This site on the tail terminator from Tumebacillus permanentifrigoris mixes exposed methionines, leucines and tyrosines with many acidic side chains. A binder has to cover the oily parts without stranding the charges between them. All structures and outcomes here come from computation, with nothing measured in an assay.

The target: MRLSLDILHITEYVESVGPATAYYYDMMPDDEECVVLIEEPGDPKQSTNTEVRAFQLLVRARESPRARELIWGVYEALRERQSTKVELDGHVLYWIKAVQTPCPLGYDENRRPIFVVNYKCEVSAQPVR

The 63-residue starting binder, our first template: RRAYPDWSPEEQRRGFLTMMRIFEFSIEYDRANGKNPENAQWLLARYRREYAAFEQEAREAAQ

Computed backbone of the complex, before any changes:
């Protein structure tokens, strides 16, 4: 049985507070617009009871104004809640913080713009009951 | 739909190619801006490995 918090649940949380659109993790879909969470290596110096997770959040849309609107929408929603404790799949999310403000990353094969913001968060290492 | 293994093979292939392009660009961006590209390199290596495994499975299924 997996004891660590699955990025699926972090994705669901971000979806619950962010703008209405399609949310995925691990892979950019064919959808015209989407938000995608990609997990990165976390902080190796964790306490016994918590771990620091890292991920980047990508937004792709048909055009730059929409992609920018979406990623800034997510950024602002999470900034308003960066110290809010949330229960996710029996774990606690203690904080979530952007490493930088949203910035353009480039374009996909169909010239659709992609923006990125990187996040860190601290979660309970095991379910808290 | 949130997890890509449930997607069609063509959707997965396009997704892999897109992810690798994103992290190739991220490495170039990091270097151009004096940043450490280590995380982008790790992600690129991850998606290259997963893509190679995906292609191998597709090859074996076609035999």
């Amino acid at each position: 049985m997996r004891l660590s918090l699955d990025i699926l649940h972090i994705t669901e949380y971000v979806e619950s507070v962010g703008p209405a659109t399609a949310y995925y993790y691990d892979m950019m879909p064919d959808d015209e617009e989407c938000v995608v969470l990609i997990e990165e290596p976390g902080d190796p110096k964790q306490s016994t009871n918590t771990e620091v997770r890292a991920f980047q959040l990508l937004v792709r849309a048909r055009e730059s104004p929409r992609a920018r609107e979406l990623i800034w929408g997510v950024y602002e929603a999470l900034r308003e809640r960066q110290s809010t404790k949330v229960e996710l799949d029996g774990h606690v999310l203690y904080w979530i913080k952007a490493v930088q403000t949203p910035c353009p990353l480039g374009y996909d094969e169909n010239r659709r713009p992609i923006f990125v913001v990187n996040y860190k968060c601290e979660v309970s290492a095991q379910p808290v009951r | 739909r949130r997890a890509y293994p449930d997607w069609s093979p063509e959707e997965q292939r396009r997704g892999f190619l897109t992810m690798m392009r994103i992290f190739e660009f991220s490495i170039e961006y990091d270097r151009a801006n004096g940043k450490n590209p280590e995380n982008a390199q790790w992600l690129l290596a991850r998606y290259r490995r997963e893509y190679a495994a995906f292609e191998q499975e597709a090859r074996e299924a076609a035999q």

Mutations are always in the binder, and the residues they contact are the target's.

Round 1 changes tyrosine 4 to glutamine and arginine 21 to histidine. The tyrosine rests on Asp26 and Met27, while the arginine grazes Tyr107 through Glu109. The model predicts a loss in affinity. Both replacements find backbone hydrogen bonds, at Tyr25 and Tyr107 respectively, but these may not repay the lost aromatic packing.

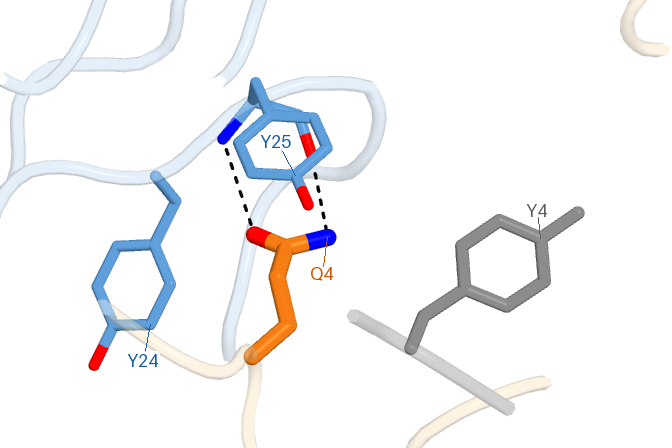
Tyrosine 4 to glutamine near target Tyr24 and Tyr25, with the old side chain gray, the new orange and target residues blue. These views use one predicted model apiece and draw its polar contacts as dashes; some don't hold up in repeat predictions, and the text doesn't count them.

Round 2 tries phenylalanine 16 to tryptophan and leucine 43 to aspartate. The ring lies on Met27, and the leucine brushes Ile38 through Glu40 and Gln56. Predicted binding is weaker. Tryptophan keeps the methionine contact, while aspartate sits near Glu40, suggesting charge repulsion.

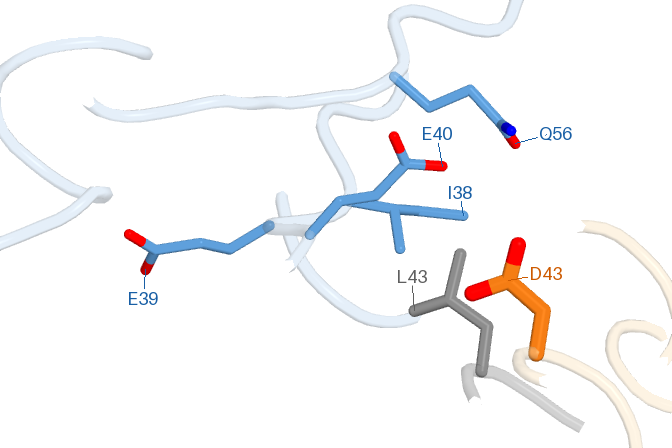
Leucine 43 to aspartate beside target Ile38, Glu39 and Glu40.

Round 3 pairs arginine 2 to lysine with serine 26 to glutamine. The arginine contacts Glu15, Tyr23 and Tyr25; the serine hardly reaches Leu105. The pair raises computed affinity and becomes the template. Lysine keeps the Glu15 salt bridge and adds a backbone hydrogen bond with Tyr25. The longer glutamine covers Leu105 and hydrogen-bonds to Gln56. Either could account for the gain.

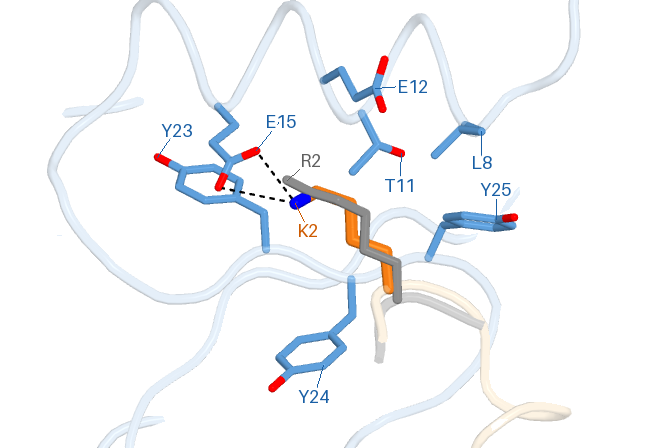
Arginine 2 to lysine near target Glu15, Tyr23 and Tyr25.

Round 4 takes lysine 2 to arginine, altering that Glu15 and Tyr25 contact, and tyrosine 47 to histidine, replacing a hydrogen bond donor to the Asp26 backbone. Modelled engagement is greatly reduced. The salt bridge survives, but both backbone hydrogen bonds disappear, a plausible cost.

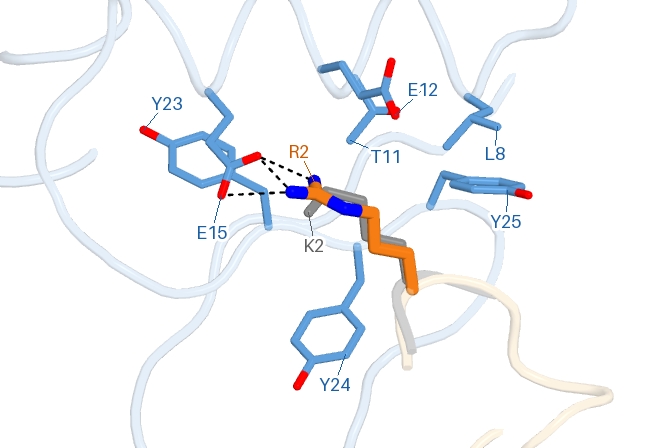
Lysine 2 to arginine near target Glu15 and Tyr25.

Round 5 changes arginine 21 to leucine and tryptophan 42 to glutamate, where the template has a salt bridge to Glu109 and a ring against Pro41. Predicted affinity is on par with the template, which stays. Leucine settles on Asp108 and glutamate barely meets Pro41, so neither old contact appears essential.

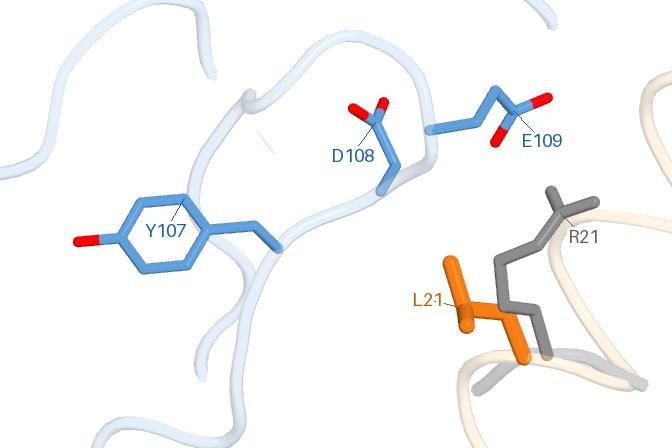
Arginine 21 to leucine beside target Tyr107, Asp108 and Glu109.

Round 6 combines lysine 2 to arginine with tyrosine 4 to proline, in the loop lying along Glu15 and Tyr25 through Met27. Binding is expected to be much weaker. Arginine misses the salt bridge and proline makes no lasting contact, probably loosening the loop's grip.

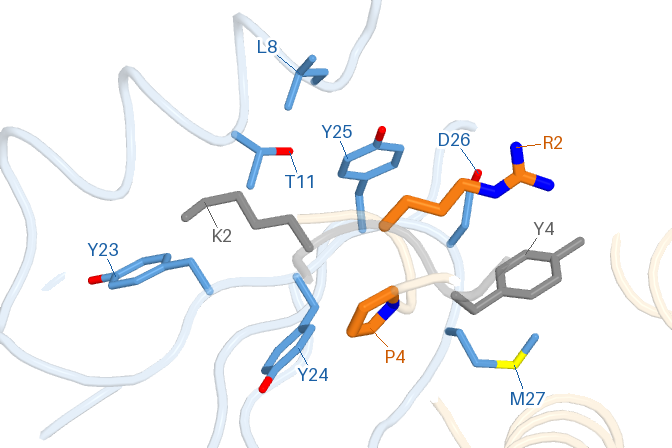
Lysine 2 to arginine and tyrosine 4 to proline near target Tyr25, Asp26 and Met27.

Round 7 tries arginine 1 to histidine and leucine 43 to proline. Both originals make only glancing contacts, near Tyr24 and Ile38 respectively. The pair sharply lowers computed affinity. Proline loses touch with the target and may distort the binder's second helix. Binder Lys2 also loses its backbone hydrogen bond.

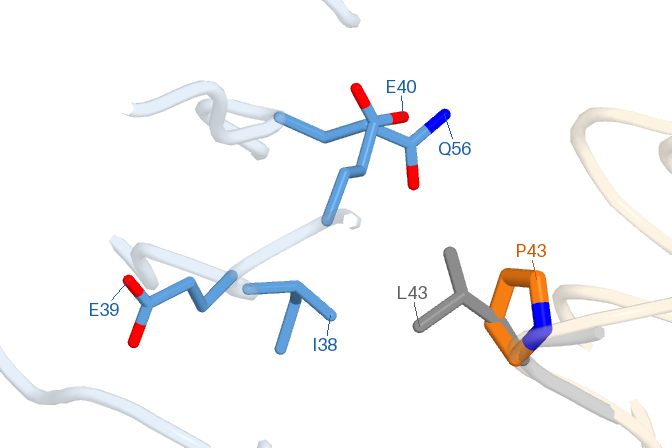
Leucine 43 to proline near target Ile38 and Glu40.

Round 8 changes lysine 2 to leucine and arginine 46 to aspartate, which replaces the salt-bridge partners of Glu15 and Asp26. Modelled engagement falls. Neither new residue holds a contact, consistent with this acidic surface favoring positive partners.

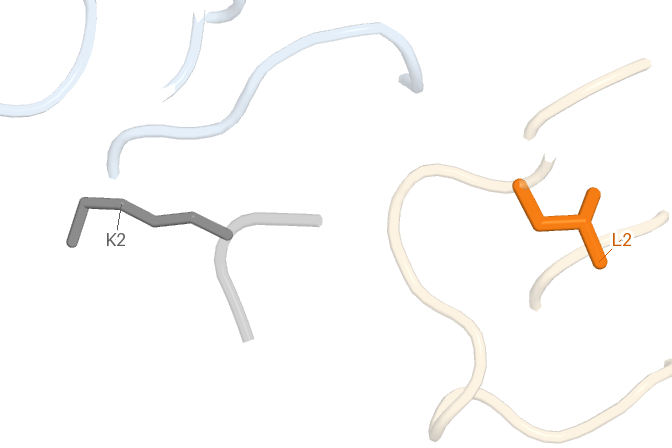
Lysine 2 to leucine, with the old binder laid onto the new pose.

Round 9 pairs arginine 14 to glutamine with leucine 43 to methionine. The arginine forms a salt bridge with Asp30, and the leucine skims Ile38 through Glu40. The prediction is a loss in affinity. Methionine leans on Glu40, but neutral glutamine leaves Asp30, perhaps the greater cost.

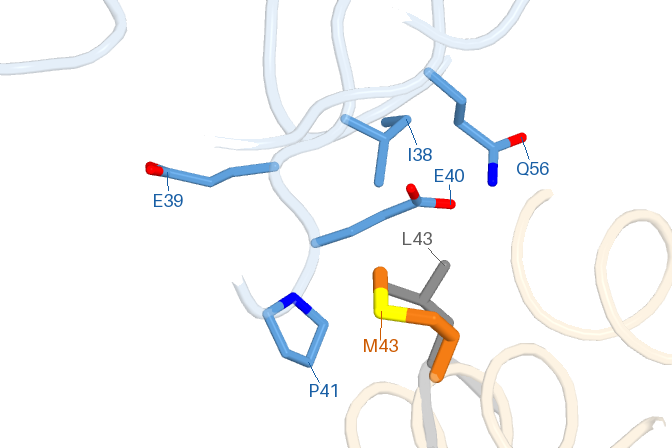
Leucine 43 to methionine beside target Glu40 and Pro41.

Round 10 takes alanine 3 to glycine and tyrosine 29 to methionine. The alanine touches Tyr25; the tyrosine has no consistent partner. Predicted binding is tighter, and this becomes the template. Neither replacement adds a contact, so the cause is unclear, though glycine's flexibility may help binder Lys2 reach Leu8, as it now does.

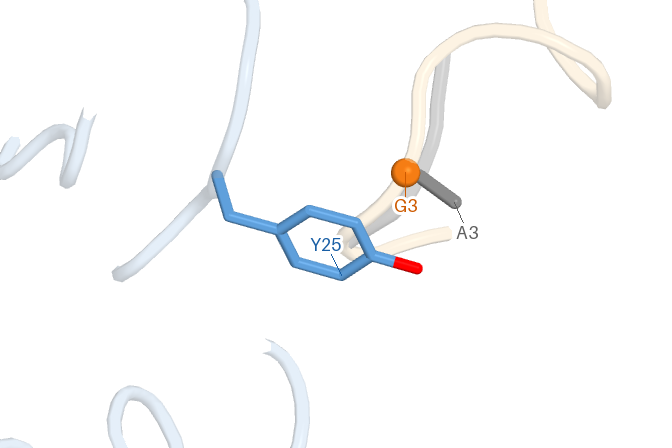
Alanine 3 to glycine next to target Tyr25.

Round 11 changes phenylalanine 23 to tyrosine and phenylalanine 25 to methionine. The first ring meets Ile38 and Gln56, the second Leu105. The pair raises computed affinity and is carried forward. Tyrosine keeps Ile38 and hydrogen-bonds to Gln56, while flexible methionine stretches along Leu105, Gly106 and Tyr107. Binder Met29 also reaches Leu105. Both mutations plausibly improve the fit.

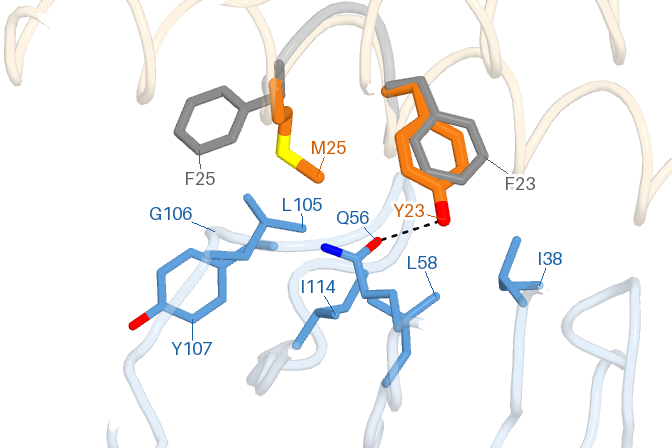
Phenylalanine 23 to tyrosine and phenylalanine 25 to methionine, with target Ile38, Gln56 and Leu105 through Tyr107.

Round 12 tries arginine 1 to isoleucine, at a glancing contact with Tyr24, and tyrosine 4 to valine, over Asp26 and Met27. Modelled engagement is reduced. Isoleucine packs around Glu15 and Tyr25, apparently displacing binder Lys2, whose salt bridge breaks. Valine retains only Met27.

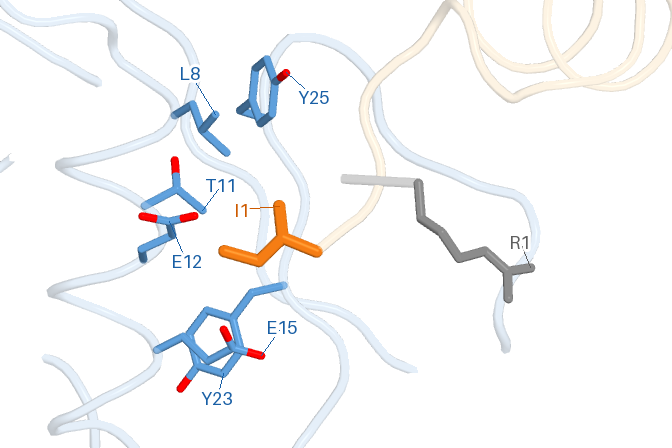
Arginine 1 to isoleucine near target Glu15, Tyr23 and Tyr25.

Round 13 pairs phenylalanine 16 to tyrosine with methionine 19 to valine. Both originals touch Met27, and the methionine also covers Met28 and Ile38. Predicted affinity matches the template, which is kept. The Met27 and Met28 contacts persist. Valine falls short of Ile38, but binder Tyr47 picks it up, possibly compensating.

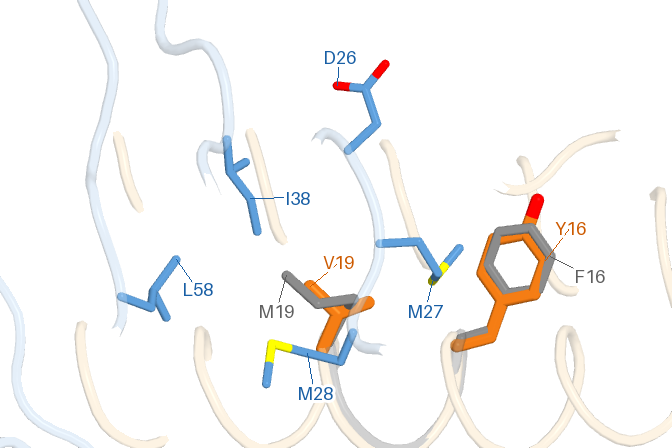
Phenylalanine 16 to tyrosine and methionine 19 to valine around target Met27, Met28 and Ile38.

Round 14 changes methionine 19 to phenylalanine and leucine 43 to phenylalanine. Both originals pack against Ile38, the methionine also against Met27 and Met28. Binding is expected to be far weaker. The rings extend to Asp26 and to Glu40 and Pro41 respectively, and binder Arg46 loses its Asp26 salt bridge. Crowding is a likely explanation.

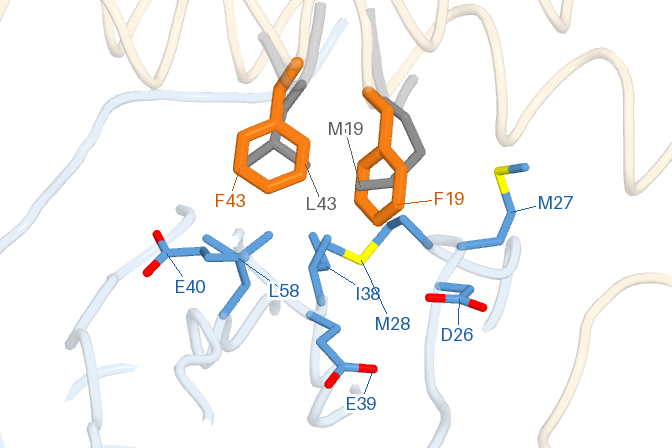
Methionine 19 to phenylalanine and leucine 43 to phenylalanine around target Asp26, Ile38 and Glu40.

Round 15 combines arginine 21 to leucine with leucine 43 to histidine. The arginine bonds to the Tyr107 backbone and lies along Asp108 and Glu109; the leucine touches Ile38. Computed affinity stays at baseline, leaving the template unchanged. The new leucine preserves the packing on both acids, and histidine trades Ile38 for a hydrogen bond to Glu40, apparently an even exchange.

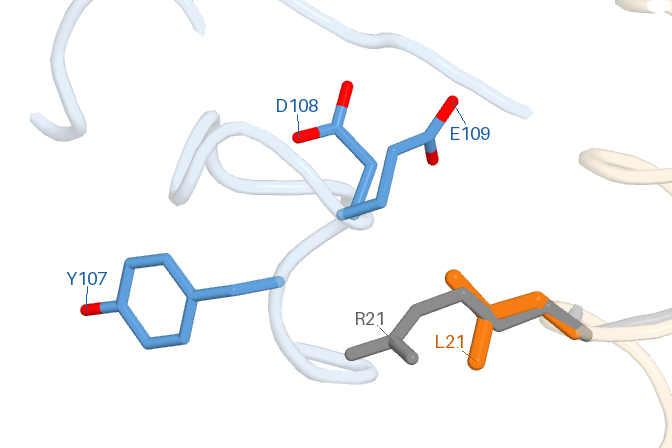
Arginine 21 to leucine against target Asp108 and Glu109.

Round 16 takes arginine 21 to alanine and methionine 25 to phenylalanine, where the template covers Leu105 through Glu109. Modelled engagement drops. Alanine makes no lasting contact and the ring only skims Leu105 and Gly106, so lost coverage of this strand probably explains the decline.

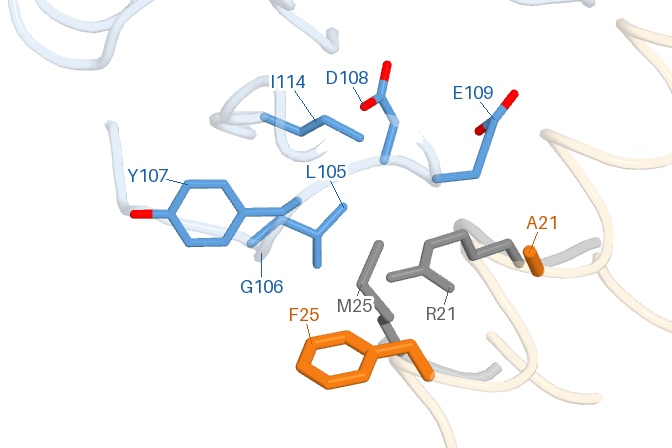
Arginine 21 to alanine and methionine 25 to phenylalanine along target Leu105 through Glu109.

The best design carries the mutations of rounds 3, 10 and 11, and is predicted to bind far better than the start, with a confidently modelled interface.

Its sequence: RKGYPDWSPEEQRRGFLTMMRIYEMQIEMDRANGKNPENAQWLLARYRREYAAFEQEAREAAQ

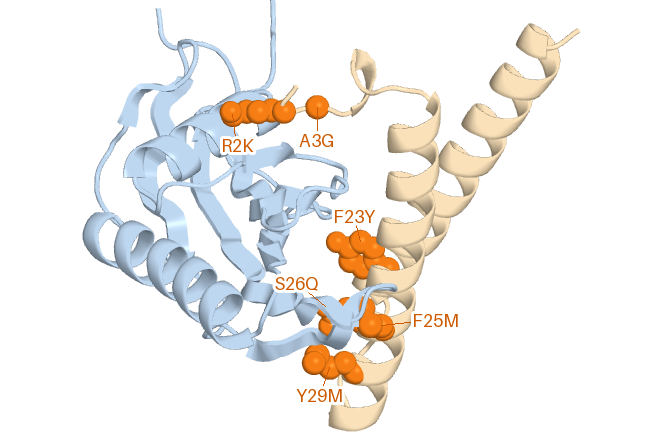
The final complex, target pale blue and binder pale orange, with changed side chains as orange spheres.

Mutations always came in pairs, so individual preferences are inferred. The predictions favor a hydrophobic center on target Met27, Met28 and Ile38, covered by binder Tyr4, Trp7, an aromatic residue at 16, and methionine or valine at 19. They favor positive binder residues around it: Lys2 for target Glu15, Arg14 for Asp30 and Arg46 for Asp26. Target Gln56 suits hydrogen bonds from binder Tyr23 and Gln26, and the Asp26 backbone one from binder Tyr47. The target's Leu105 strand suits methionine at binder position 25 and a residue at 21 large enough to pack, whether arginine or leucine.

The modelled results argue against removing those three salt bridges, replacing binder Tyr4 with smaller residues, putting aspartate or proline at 43, or placing phenylalanines at both 19 and 43.